Designing a minibinder against a fructose/mannitol-family PTS IIA component

The target, from Eubacteriales and possibly one domain of a larger protein: MKIIDLLKSDCINLNLKTVNKNQCIDNLVDLMYKTGNIKDKEIYKKSILEREALSTTGIGDAIAIPHGKSSSVKQATLIAAVCRDGIDYDSLDGQPSKLFFMIAVPENGDNLHLEVLARLSTILMDNDFKESLINSRSNDEFLRLIDKKKKKNMVKKKMNIVILIIES

The starting minibinder, 77 residues long: SEEKLIKLLKKFEYDIILVLALLINNPDKAFKYLKKLIKKDDNIAVVLIKVLKKYDDDEIIKKFKEKVEEEYEKQQQ

This is the structural model for those sequences.
């Protein structure tokens, strides 16, 4: 499955303006709700906050990937946002987060969110690609950059076995 | 106990996947992220070591597991 299959042009906000992590999550949940794939925004927000309370999804290198399974999700959906000034997201490296991908997964869905997380972390290791996304001038450019990006680690699929084992 | 391990696996499954995805592409970055996770809650090391033990025949995984064991012991001191 391609990342582009989950991410739609009108669900990208390249000019995210927030003052703190809580407001950032509110804005991302609002953008996710706009997709039409969320039944109840407050139930969905609760699932995001519950996951975030276990450990931050600000994984460092300016990236955050908030996510959660919820009964409020109709189908798997991805949204993206950019805050070029950076937001204090309690990231693992103590640095601001600028690039956000939020992943919504139905409660009964397969572990699709784990596959999406693995794919995103793989392509975002390319610093030039990451900076190109952060500096994108339009939602269509953002999507084009992702669509062009080839997954370089398809040959190293041994670790996919570990992902499958973690799946219950 | 097995029940405790299952609860820890559910708690850390996303963190474990992120570390393993990083390990495939950049082991040094994977270890840097893991050190910070262990500092916040060292139970992630316990779970990760058990997961990685299943793949001891892979030298990259075995060496990474040994580094995780060393870091876990270091933080217990």

The target site combined helical residues, among them Arg51 and the stretches His113 to Met125 and Val155 to Ile166, with His67 on a strand and Ser55, Ile59, Asp61, Leu92 and Asp93 in loops. All structures and binding changes described here were computed, not measured. Each round altered the incumbent, the best design up to that point. The starting design could not be placed on the target with confidence.

1. With K36L, I60L and I61F, the binder's predicted grip on the target was tighter than before. Leu36, in binder helix 2, rested against target Leu92. In helix 4, Phe61 met target Ile161 and Ile165, while Leu60 grazed target Lys158. Nonpolar side chains plausibly suited these largely greasy patches, though no single substitution could be credited. This variant became the incumbent.

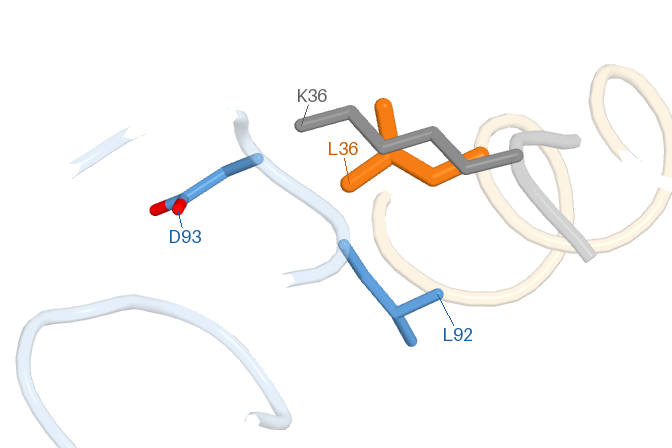
Close-up of K36L with target Leu92 and Asp93, showing the old side chain in gray, the new one in orange and target residues in blue. In every panel, a dashed line is a polar contact in that particular model; only those that persist from model to model count as bonds in the text.

2. I'd call E13K with L22M, both in helix 1, a predicted winner for binding. Glu13 had only brushed target Ile166, whereas Lys13 lay against target Leu114. Met22 kept leucine's contact with target Met125 and also reached Ile59, perhaps through its longer, flexible chain. Binder Ala21 and Asn25 gained hydrogen bonds to target Thr122, and Ile24 settled against it, although binder residues 17 and 20 each lost a contact. Both substitutions were kept.

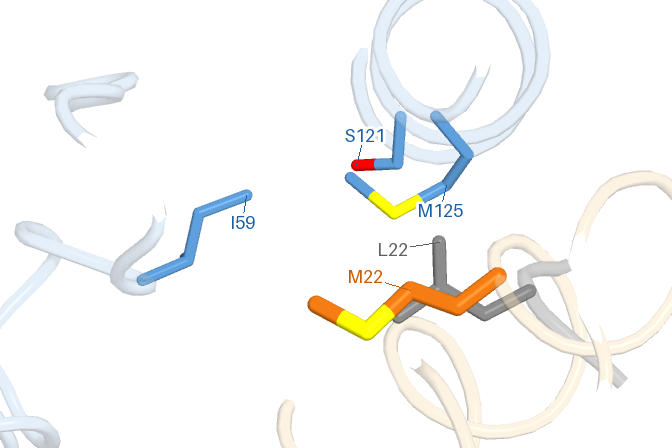
Close-up of L22M with target Ile59, Ser121 and Met125.

3. I17V with L18T was predicted to enhance affinity over the incumbent. Val17 retained target Ala118 and Ile166 and exchanged Leu114 for Leu117. Thr18 kept target Ile59 but gave up Leu117. Binder Asp15 gained a hydrogen bond to target Ser55, and Leu20 regained target Val162. The smaller pair may have let helix 1 seat more comfortably, and both were carried forward.

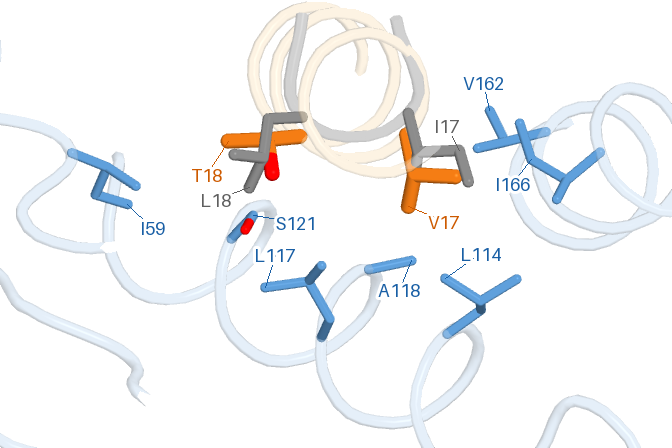
Close-up of I17V and L18T with target Ile59, Leu114, Leu117, Ala118 and Ile166.

4. Benchmarked against the incumbent, Y14E with M22Y and L36A ranked lower for predicted binding. Tyr14 had lain among target Arg51, Leu54, His67, His113 and Leu114, hydrogen bonding to His113. Met22 had covered target Ile59 and Met125, and Leu36 target Leu92 and Asp93. The binder moved, and none of the replacements held a lasting contact. With separate patches altered together, the blame could not be assigned. The incumbent stayed.

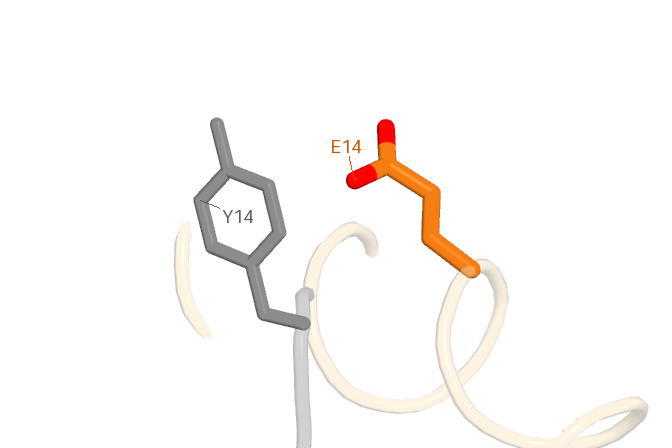
Close-up of Y14E, with the old binder overlaid on the new pose and no target residue near enough to draw.

5. Per the model, L20I with K29E probably lowered affinity. Leu20 had touched target Val162. Lys29, in helix 2, had lain against target Met125 and formed a salt bridge with target Asp61, despite the like charge of target Lys130 nearby. Neither replacement engaged the target in the altered pose. Glutamate would be expected to repel Asp61, but isoleucine's different branching could also have mattered. The pair was dropped.

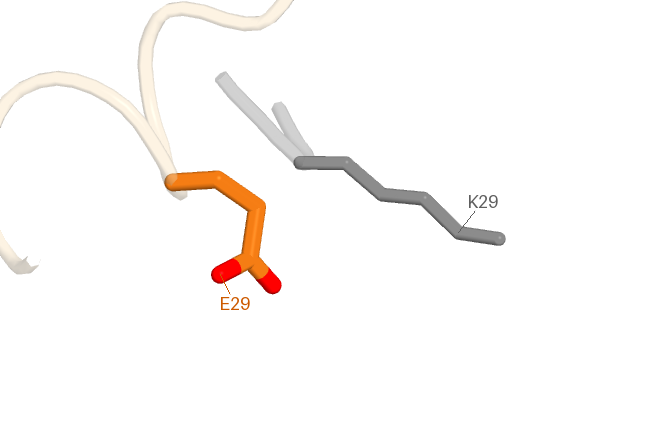
Close-up of K29E, with the old binder superposed on the new pose and no target residue within drawing range.

6. The M22G variant's modelled grip was far looser than before. Where methionine had bridged target Ile59 and Met125, glycine only skimmed Ser121 and Met125. The pose shifted, parting binder Ile24 from target Thr122 and binder Lys29 from its close fit against target Asp61. This lone substitution showed that position 22 mattered, probably as nonpolar filling, although glycine may also have loosened the helix. Met22 remained.

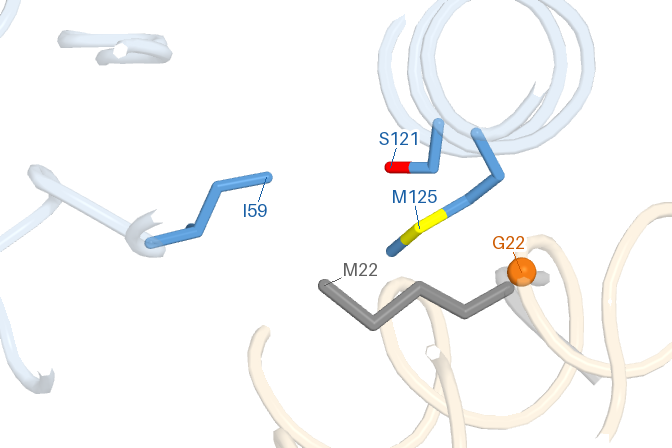
Close-up of M22G with target Ile59, Ser121 and Met125.

7. I'd call N26V with K40Y a heavy loser for predicted binding. Asn26, in the loop after helix 1, had touched target Met125 and hydrogen bonded to its backbone. Lys40, in helix 2, had leaned on target Leu92. In the new pose Val26 had no stable partner and Tyr40 just grazed target Leu54. Valine's side chain cannot hydrogen bond, but the bulky tyrosine was an equally possible cause. Neither was kept.

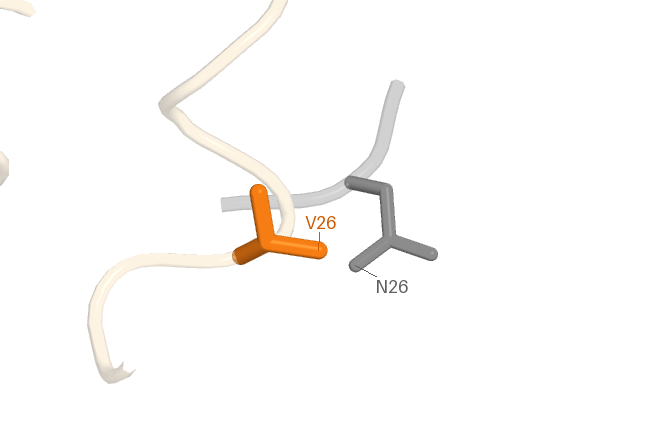
Close-up of N26V, with the old binder overlaid on the new pose and no target residue close enough to show.

8. V17L with K29L was predicted to reduce affinity sharply. The binder sat differently, losing Val17's contacts with target Leu117, Ala118 and Ile166 and Lys29's with target Asp61 and Met125. Leucine could not supply the salt bridge at position 29 and may have crowded position 17. The incumbent stood.

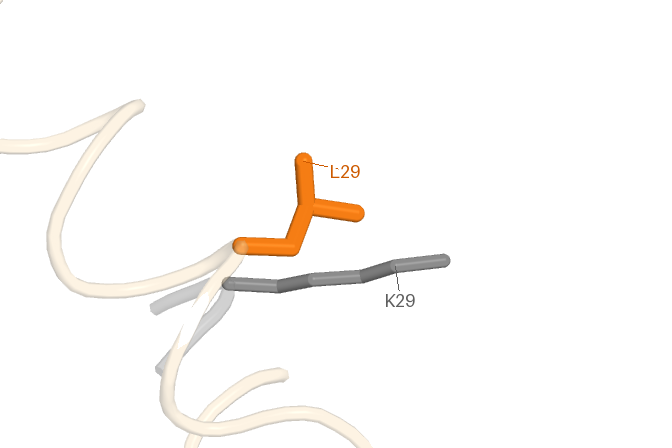
Close-up of K29L, with the old binder superposed on the new pose and no target residue near enough to draw.

9. Set against the incumbent, V17M with I24N ranked far lower for computed binding. Met17 left valine's partners for target Leu114, Met159, Val162 and Ile163. Ile24 had spanned target Thr122, Lys158 and Met159, whereas Asn24 met only Val155. Binder Lys54, Tyr55 and Phe61 found new contacts, but Val51 and Tyr55 left target Ile165, and Asn26 lost its hydrogen bond. A long chain at 17 or a polar one at 24 may have unsettled the fit. Both were discarded.

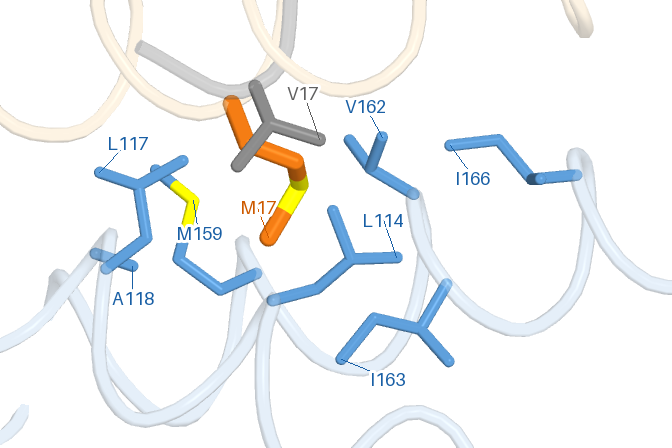
Close-up of V17M with target Leu114, Leu117, Ala118, Met159, Val162, Ile163 and Ile166.

10. Per the model, V17I with M22Q and L36W probably lowered affinity a great deal. The pose changed, and all three positions lost their hold on the target. Isoleucine had sat at 17 in earlier incumbents, so suspicion fell more on polar glutamine beside target Ile59 and Met125, or on bulky tryptophan beside target Leu92. None was retained.

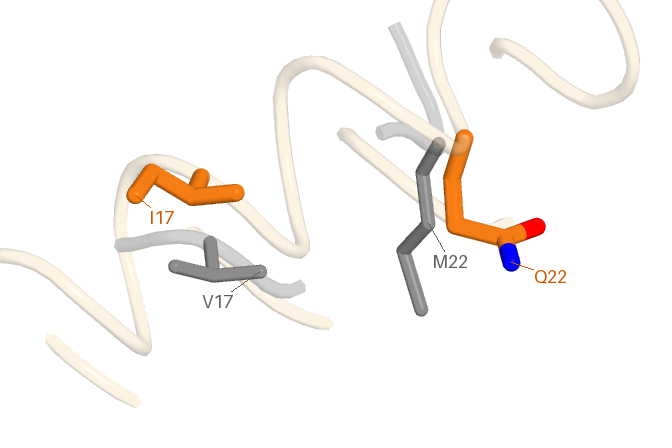
Close-up of V17I and M22Q, with the old binder overlaid on the new pose and no target residue within drawing range.

11. The A21G variant's predicted grip was tighter than before. Alanine, in helix 1, had pressed against target Ala118 and Ser121. Glycine gave up those contacts but kept the backbone hydrogen bond to target Thr122. Binder Val17 gained target Leu114 and binder Asp58 gained target Lys158, while Asn26 lost its hydrogen bond. Glycine usually costs helix stability, but here removing a methyl group may have let the helices nestle closer. This became the incumbent.

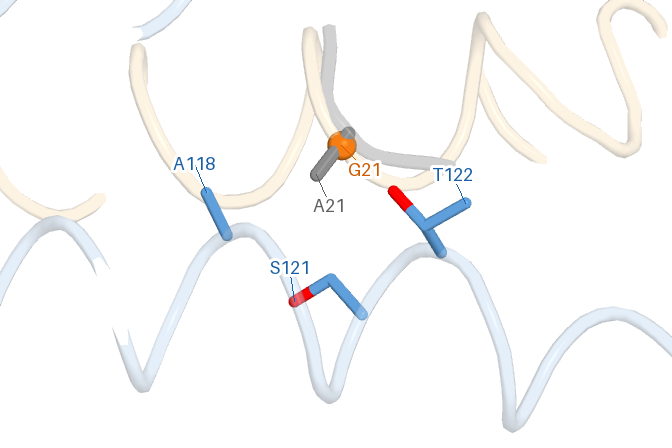
Close-up of A21G with target Ala118, Ser121 and Thr122.

12. I'd call D15E about neutral for predicted binding. Both acids hydrogen bonded from helix 1 to target Ser55, suggesting that this contact tolerated the extra length. Asp15 stayed.

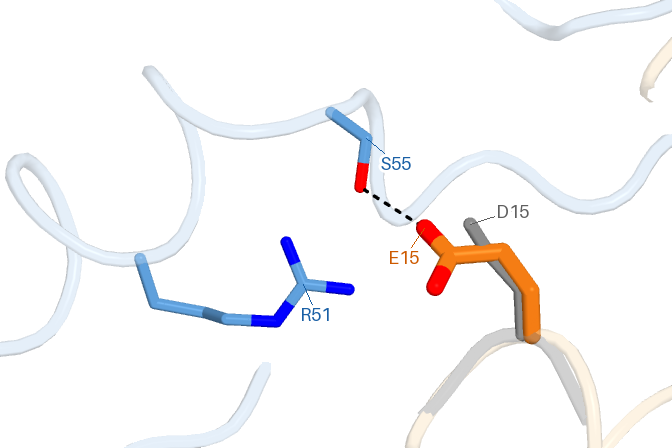
Close-up of D15E with target Arg51 and Ser55.

13. K29Q with Y33F and F61W was predicted to reduce affinity greatly. In a different pose, Gln29 lacked lysine's contacts with target Asp61 and Met125, and Phe33, in helix 2, lacked tyrosine's with target Ile59 and Leu92. Binder Trp61 still met target Ile161. Every variant that removed the positive charge at 29 had fared worse, though always with other substitutions present. The incumbent was unchanged.

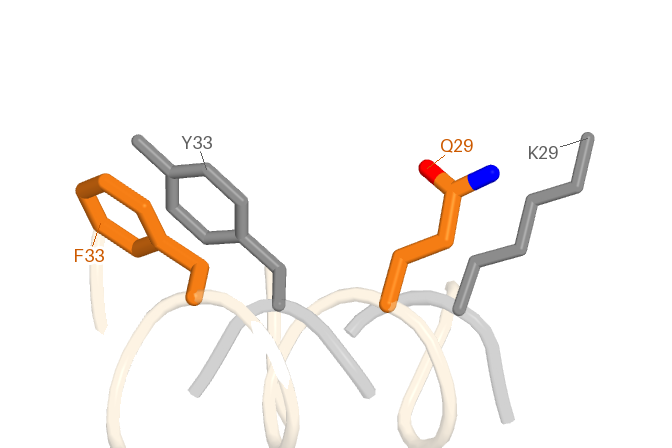
Close-up of Y33F and K29Q, with the old binder superposed on the new pose and no target residue close enough to show.

14. Benchmarked against the incumbent, Y14D with D15E ranked about equally for modelled binding. Asp14 replaced the ring's broad contact with a salt bridge to target Arg51 and hydrogen bonds to His67 and His113, still touching Leu117 but not Leu114. Glu15 kept the bond to target Ser55 and also paired with Arg51. Nonpolar contacts elsewhere were both gained and lost. Polar bonding apparently compensated for the ring, but the pair was not adopted.

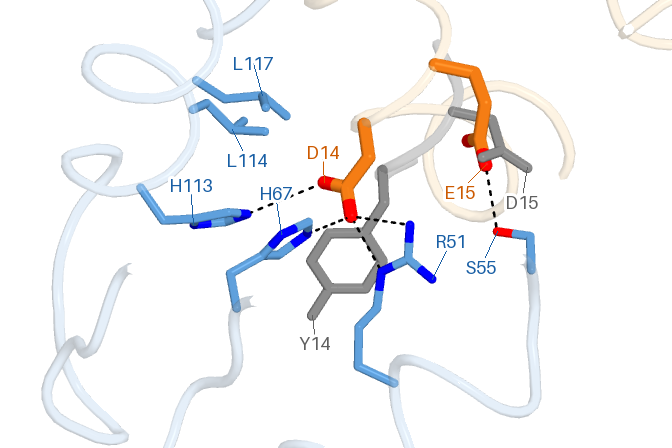
Close-up of Y14D and D15E with target Arg51, Ser55, His67, His113, Leu114 and Leu117.

15. Per the model, Y14T with V17Y probably lowered affinity severely. The binder moved, and neither position stayed in contact. Threonine offered neither a ring nor a charge to target Arg51 and the neighbouring histidines, and tyrosine was probably too large for valine's niche among target Leu114, Leu117, Ala118 and Ile166. Both were rejected.

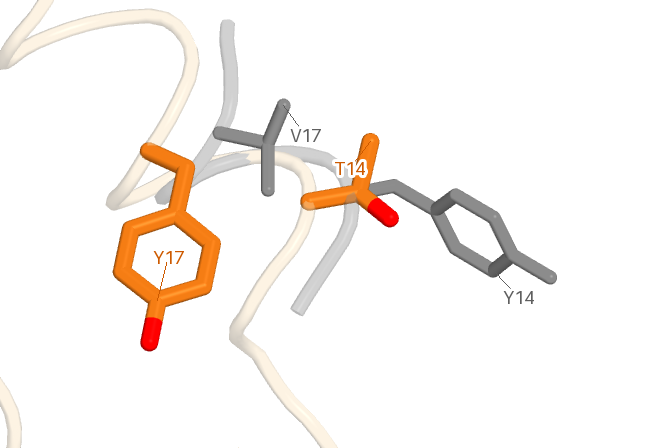
Close-up of Y14T and V17Y, with the old binder overlaid on the new pose and no target residue near enough to draw.

The best design overall came from round 11 and carried E13K, I17V, L18T, A21G, L22M, K36L, I60L and I61F. Its predicted binding was far better than that of the start, and its interface was modelled with confidence.

Its sequence: SEEKLIKLLKKFKYDIVTVLGMLINNPDKAFKYLKLLIKKDDNIAVVLIKVLKKYDDDELFKKFKEKVEEEYEKQQQ

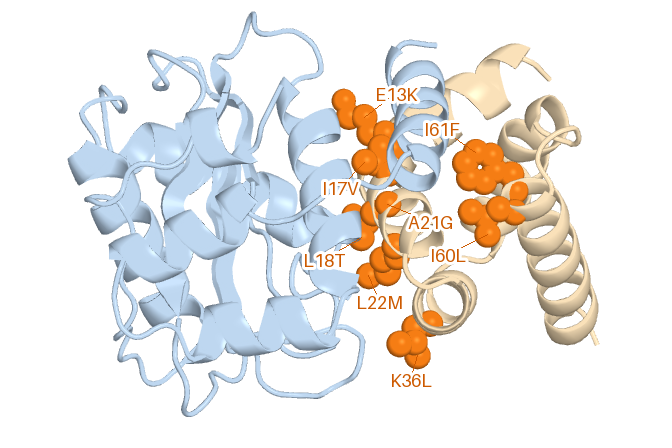
The whole final complex, with the target pale blue, the binder pale orange and side chains that differ from the start as orange spheres.

For this target, the predictions favored a close-fitting helix 1. Single substitutions gave the clearest lessons: glycine at binder position 21, facing target Thr122; methionine at 22, across target Ile59 and Met125; and either acid at 15, beside target Ser55. Combined substitutions pointed to compact Val17 and Thr18, and to nonpolar Leu20 and Ile24 against the target's Val155 to Ile166 stretch. Position 14 accepted tyrosine, or aspartate alongside Glu15, near target Arg51 and the histidines.

Around that helix, the favored design set Asn25 and Asn26 against target Thr122 and Met125, and paired Lys29 with target Asp61 and Asp58 with target Lys158. Binder Tyr33, Leu36, Leu37 and Lys40 surrounded target Leu92, while binder Val51, Tyr55 and Phe61 covered target Ile161 and Ile165. The predictions argued most directly against stripping the side chain from 22. Less certainly, they disfavored long or bulky residues at 17, polar ones at 22 or 24, much smaller or larger ones at 36, and loss of the positive charge at 29.